# Minibinder edits against the SPEG Ig-like domain

The target is an Ig-like domain of mouse striated muscle-specific serine/threonine-protein kinase (SPEG).

Target sequence: PLFTRLLEDVEVLEGRAARLDCKISGTPPPSVTWTHFGHPVNEGDNLRLRQDGGLHSLHIARVGSEDEGLYEVSATNTHGQAHCSAQLY

Starting binder: SRRRRERRERQFEEFLENLGNLANLPPTEEGKEEFNRLLREIVENAAEPGLEDPEGNVLSKAEIARIIFRRAGSAHFSPEELQALVREFQ

All structures and binding effects described here are computed rather than measured.

## Round 1: Phe15→Ile

Put simply, Phe15→Ile is predicted to make the binder stick less tightly. On helix 1, phenylalanine rests against target Leu6, while the isoleucine variant cannot be placed reliably. The shorter, branched side chain may fit this spot poorly. The starting design remains the incumbent, the best so far.

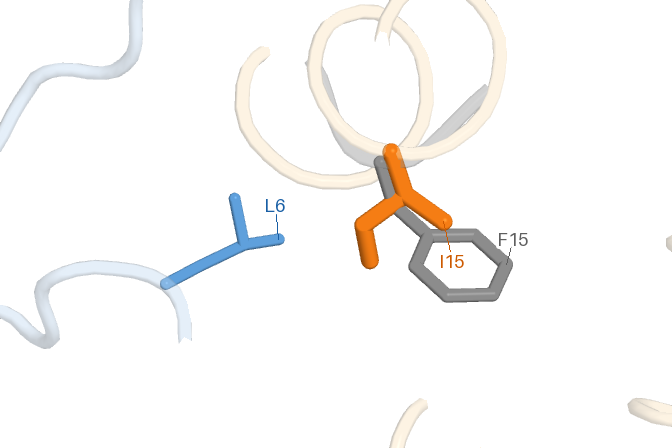
Phe15→Ile beside target Leu6, with the old side chain gray, the new one orange and target residues blue. The close-ups each come from a single predicted structure, whose polar contacts are dashed; only those that persist from model to model count as bonds in the text.

## Round 2: Pro49→Gln

Our calculations indicate that Pro49→Gln strongly favors complex formation. Proline, on helix 2, contacts only target Glu8. Glutamine lies against target Arg5 and Glu8 and hydrogen-bonds to Glu8 and the Leu6 backbone, while binder Glu48 gains a salt bridge to target Arg5. The amide probably helps by offering hydrogen bonds that proline cannot. The edit is carried forward.

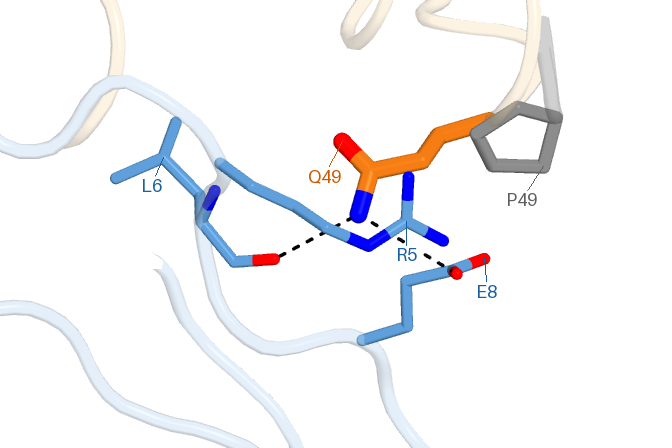
Pro49→Gln with target Arg5, Leu6 and Glu8.

## Round 3: Arg7→Tyr

Applied to helix 1, Arg7→Tyr is predicted to be neutral for binding. Arginine forms a salt bridge with target Asp9 and touches Tyr89; tyrosine instead leans on target Glu8 and Asp9. Binder Arg3 takes over the Tyr89 contact, and binder Arg10 loses its hydrogen bond to the target's Ser85 backbone. Gains and losses may cancel, and Arg7 stays.

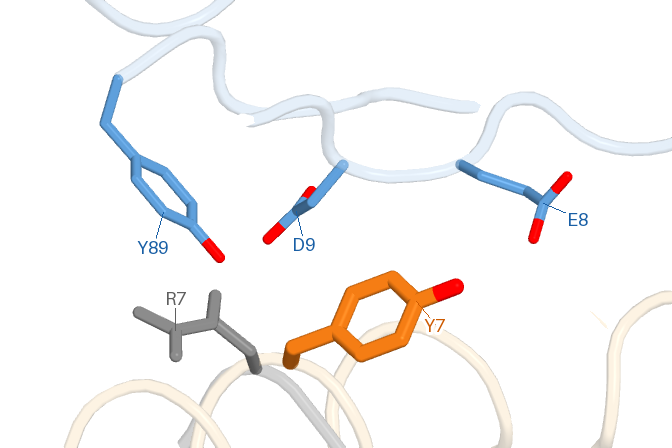
Arg7→Tyr with target Glu8, Asp9 and Tyr89.

## Round 4: Leu19→Val

It seems that Leu19→Val, placed in the incumbent, is favorable to predicted binding. This helix 1 leucine has no lasting target contact, and valine only grazes target Leu2. Binder Arg10 loses its bonds to target Asp9 and the Ser85 backbone, and binder Asn21 stops resting on target Pro1. These contacts do not explain the gain. Val19 joins the incumbent.

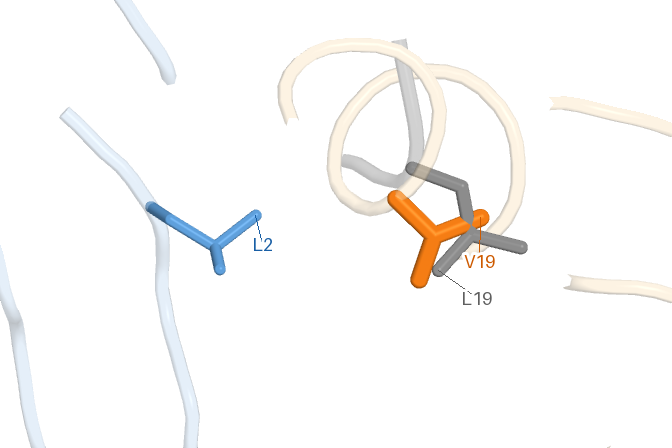
Leu19→Val beside target Leu2.

## Round 5: Glu41→Trp

Introduced into the incumbent, Glu41→Trp produces a large loss in computed binding. From helix 2, glutamate sits against target Thr4 and Lys23, hydrogen-bonding to the first and forming a salt bridge with the second. The variant has no trustworthy bound structure, but a bulky, uncharged ring presumably cannot replace those polar interactions. Glu41 stays.

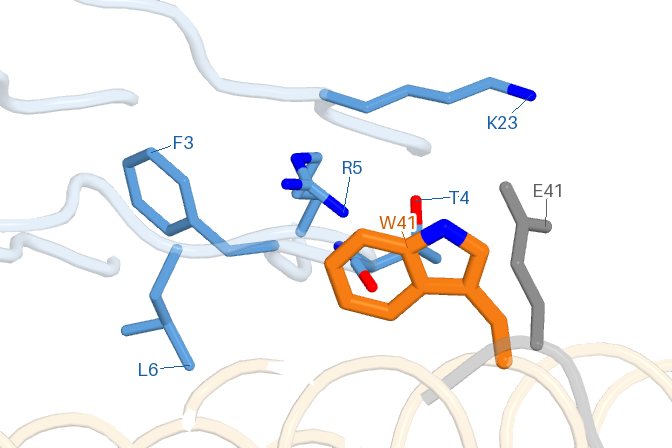
Glu41→Trp laid onto the incumbent's pose, with target Phe3, Thr4, Arg5, Leu6 and Lys23.

## Round 6: Asn18→Met

Consider Asn18→Met: relative to the incumbent, predicted affinity is sharply lowered. Asparagine, on helix 1, contacts target Phe3 and hydrogen-bonds to its backbone. Methionine packs against target Leu2 and Phe3 but loses that bond. Even with binder Arg7 and Arg10 gaining contacts to target Asp9, extra packing seems a poor substitute for an amide paired with the backbone. The edit is dropped.

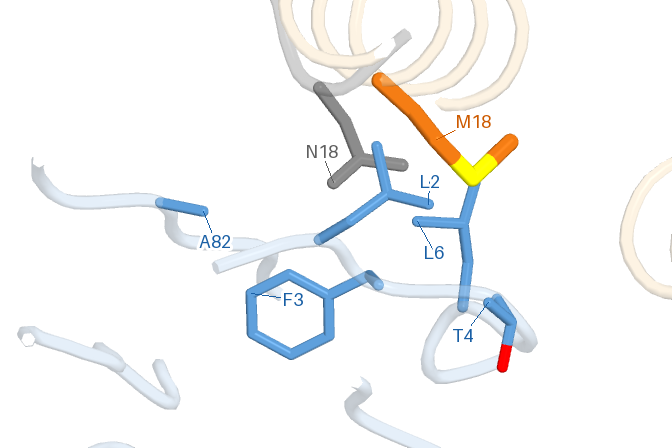
Asn18→Met with target Leu2, Phe3, Thr4, Leu6 and Ala82.

## Round 7: Leu82→Gln

Put simply, Leu82→Gln is expected to make the binder hold the target more tightly. Neither side chain on helix 4 makes steady contact with the target, so the interface offers no explanation. An effect on the binder's own fold is possible. Gln82 is carried forward.

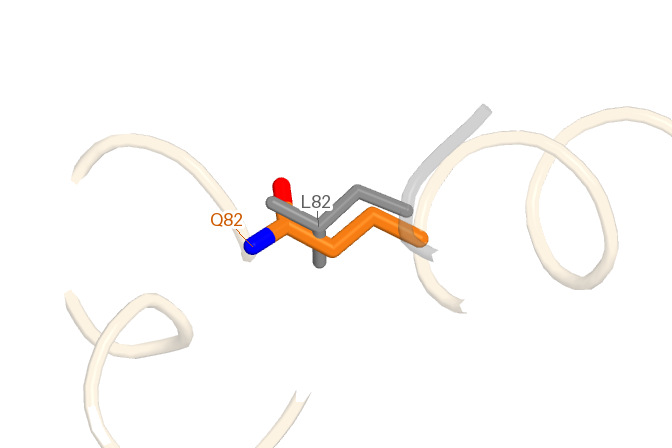
Leu82→Gln, with no target residue near enough to draw.

## Round 8: Arg3→Lys

Our calculations indicate that Arg3→Lys is neutral toward complex formation. The edit preserves a positive charge near the start of helix 1, where neither residue engages the target consistently. The incumbent keeps Arg3.

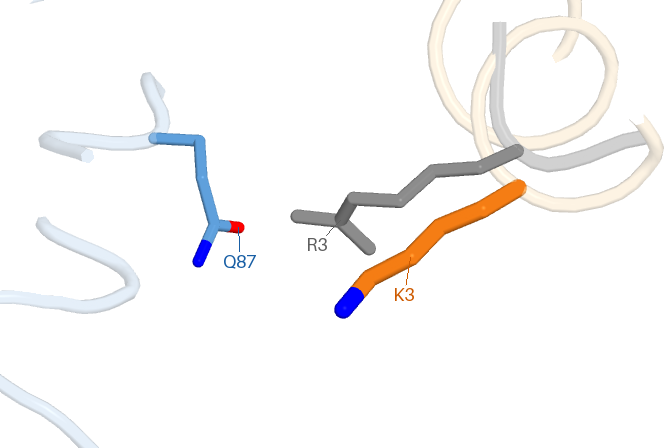
Arg3→Lys with target Gln87.

## Round 9: Glu17→Ala

Applied to this binder, Glu17→Ala is predicted to leave binding about the same. The helix 1 glutamate only brushes target His83, so trimming it to a methyl group probably removes little of value. The incumbent is unchanged.

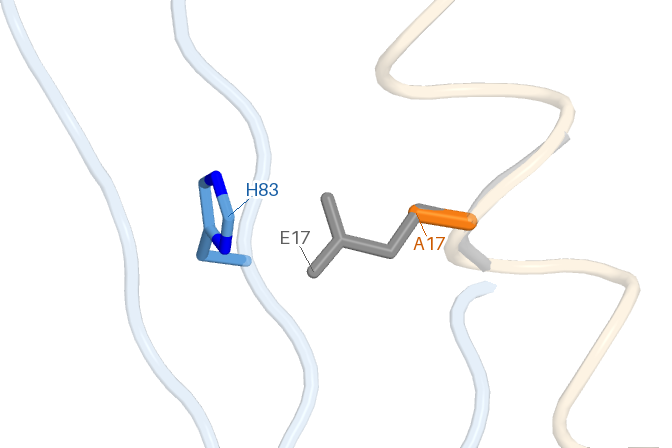
Glu17→Ala beside target His83.

## Round 10: Leu38→Ser

It seems that Leu38→Ser is inconsequential for modelled binding. Leucine on helix 2 packs against target Leu2, which the small, polar serine hardly reaches. Binder Asn45 gains a hydrogen bond to target Arg5. Either that bond compensates or the lost packing matters little. Leu38 stays.

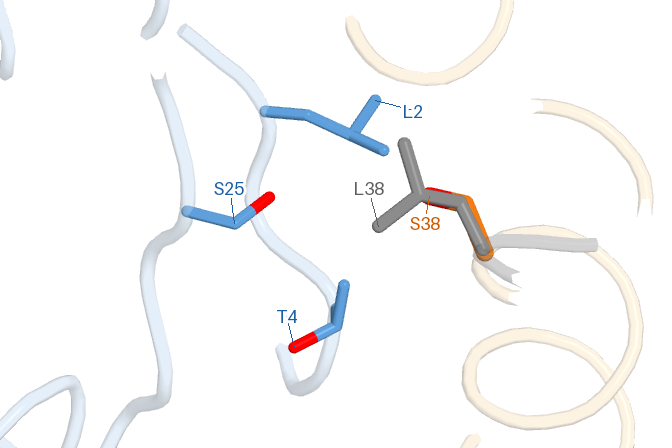
Leu38→Ser with target Leu2, Thr4 and Ser25.

## Round 11: Arg10→His

Introduced into the incumbent, Arg10→His produces no net change in predicted binding. By now this helix 1 arginine has no persistent target contact, so there is probably little to lose. Histidine skims target Ser85, and binder Arg7 gains hydrogen bonds to that serine without evident benefit. The edit is not kept.

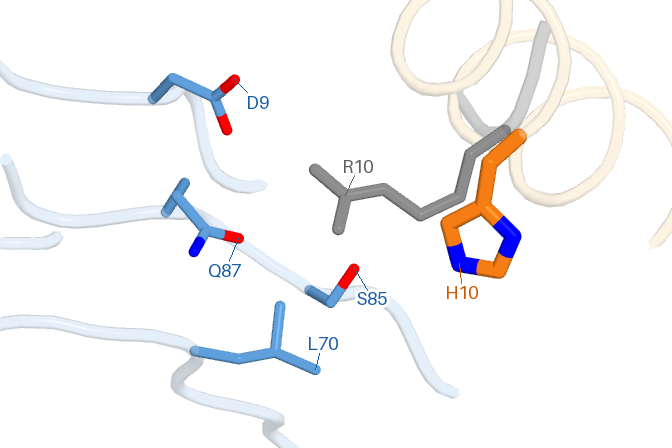
Arg10→His with target Asp9, Leu70, Ser85 and Gln87.

## Round 12: Phe15→Leu

Consider Phe15→Leu: computed affinity is lower than the incumbent's. Phenylalanine now only grazes target Leu6, whereas leucine packs against it, and binder Asn18 gains contact with target Leu2. The contacts therefore do not explain the loss. Since isoleucine also fares worse, the aromatic ring may help seat helix 1. Phe15 stays.

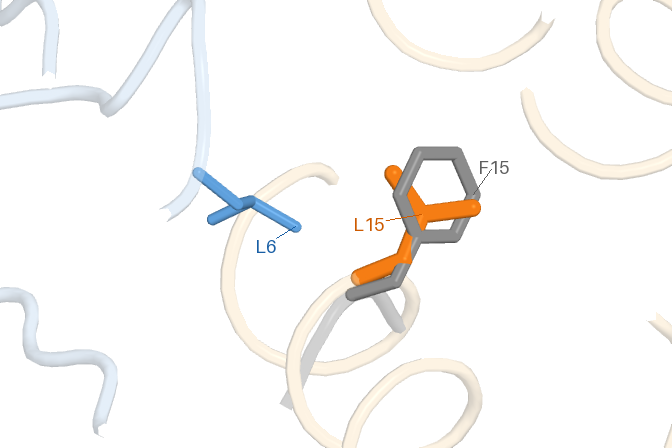
Phe15→Leu beside target Leu6.

## Round 13: Ile42→Asn

Put simply, Ile42→Asn loosens the binder's predicted grip. Isoleucine on helix 2 covers target Leu2 and Thr4; asparagine trades this for a hydrogen bond to the target's Phe3 backbone. Binder Phe15 and Asn18 gain packing, but binder Glu41 no longer packs against target Lys23. A polar amide may be ill suited to this partly nonpolar patch. The edit is dropped.

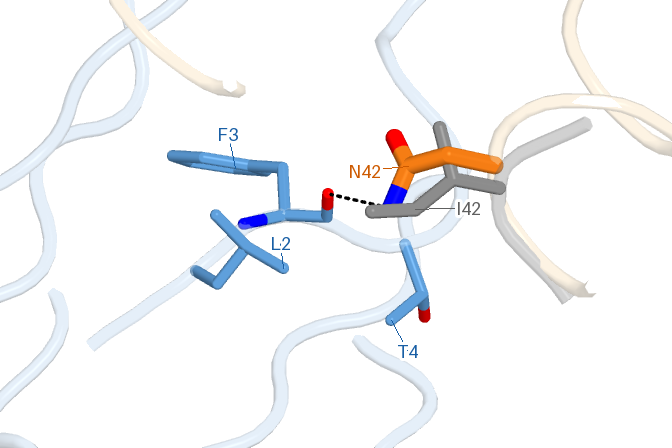
Ile42→Asn with target Leu2, Phe3 and Thr4.

## Round 14: Ile42→Thr

Our calculations indicate that Ile42→Thr neither favors nor disfavors complex formation. Threonine lightly touches target Leu2, Phe3 and Thr4, while binder Glu14 comes near the like-charged target Glu72. Unlike asparagine, threonine retains isoleucine's β-branch and a methyl group, which may preserve enough of the fit. Ile42 stays.

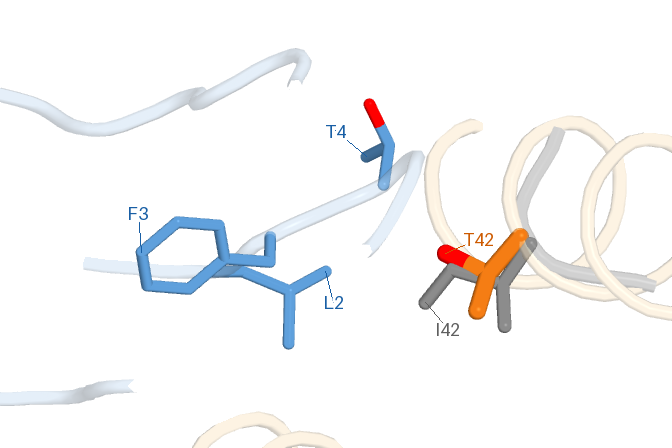
Ile42→Thr with target Leu2, Phe3 and Thr4.

## Round 15: Glu14→Phe

Applied to helix 1, Glu14→Phe is predicted to be detrimental to binding. Glutamate lies against target Cys84 and Ser85, hydrogen-bonding to the serine's side chain and backbone. Phenylalanine extends the packing to target His83 but cannot make those bonds. Their loss apparently outweighs the gains, which include a hydrogen bond from binder Gln11 to the target's Leu7 backbone. Glu14 stays.

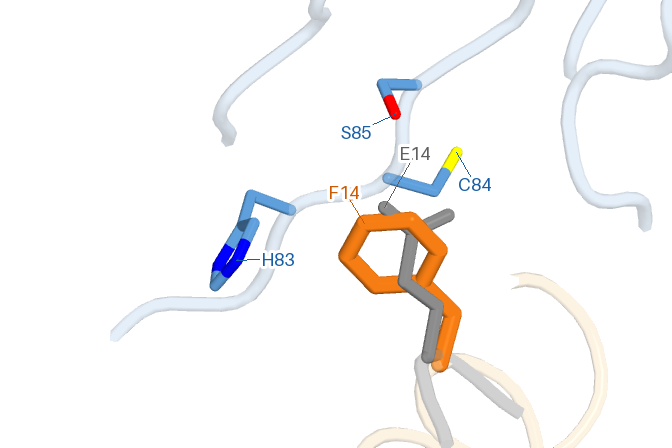
Glu14→Phe with target His83, Cys84 and Ser85.

## Round 16: Gln49→Tyr

It seems that Gln49→Tyr, placed in the incumbent, is unfavorable to computed binding. Tyrosine still rests on target Glu8 but gives up the Arg5 contact and the hydrogen bonds to Glu8 and the Leu6 backbone. Binder Phe15 and Asn18 gain packing on target Leu6, apparently too little to compensate. As with proline, the missing amide is the likely weakness. Gln49 stays.

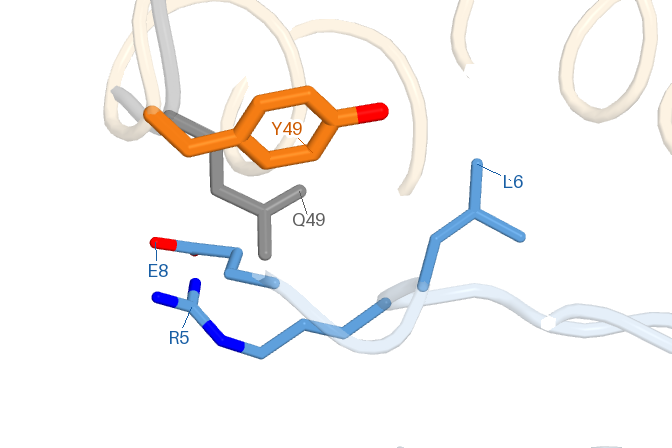
Gln49→Tyr with target Arg5, Leu6 and Glu8.

## Pro49→Gln + Leu19→Val + Leu82→Gln

The best design overall carries these three edits. It is predicted to bind far better than the start, with a confidently modelled interface.

Final binder: SRRRRERRERQFEEFLENVGNLANLPPTEEGKEEFNRLLREIVENAAEQGLEDPEGNVLSKAEIARIIFRRAGSAHFSPEEQQALVREFQ

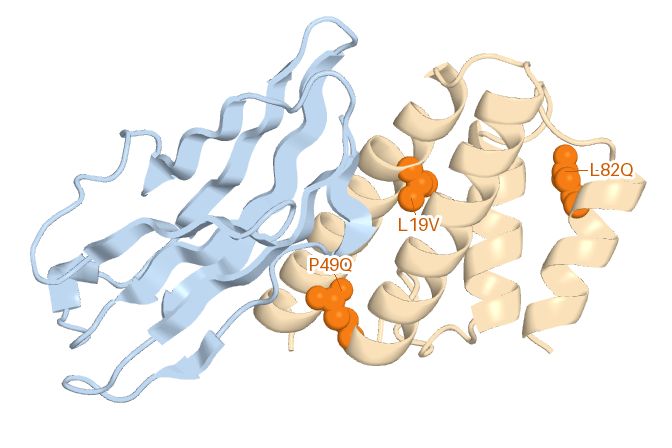
The final complex, with the target pale blue, the binder pale orange and side chains that differ from the start as orange spheres.

## What this target wants from a binder

The predictions favor polar side chains on helices 1 and 2 that pair with the target's backbone: Glu14 with target Ser85, Asn18 with target Phe3, and Gln49 with target Leu6. They also favor acidic Glu41 facing target Thr4 and Lys23. Every aromatic or nonpolar replacement tried at these four positions lowers predicted binding, even when it adds packing.

Among the binder's nonpolar positions, 15 prefers phenylalanine to leucine or isoleucine, and 42 accepts β-branched isoleucine or threonine but fares worse with asparagine. Binder positions 3, 7, 10, 17 and 38 tolerate the one substitution tried at each. Val19 and Gln82 are favored despite little or no target contact, so positions outside the main interface also deserve attention.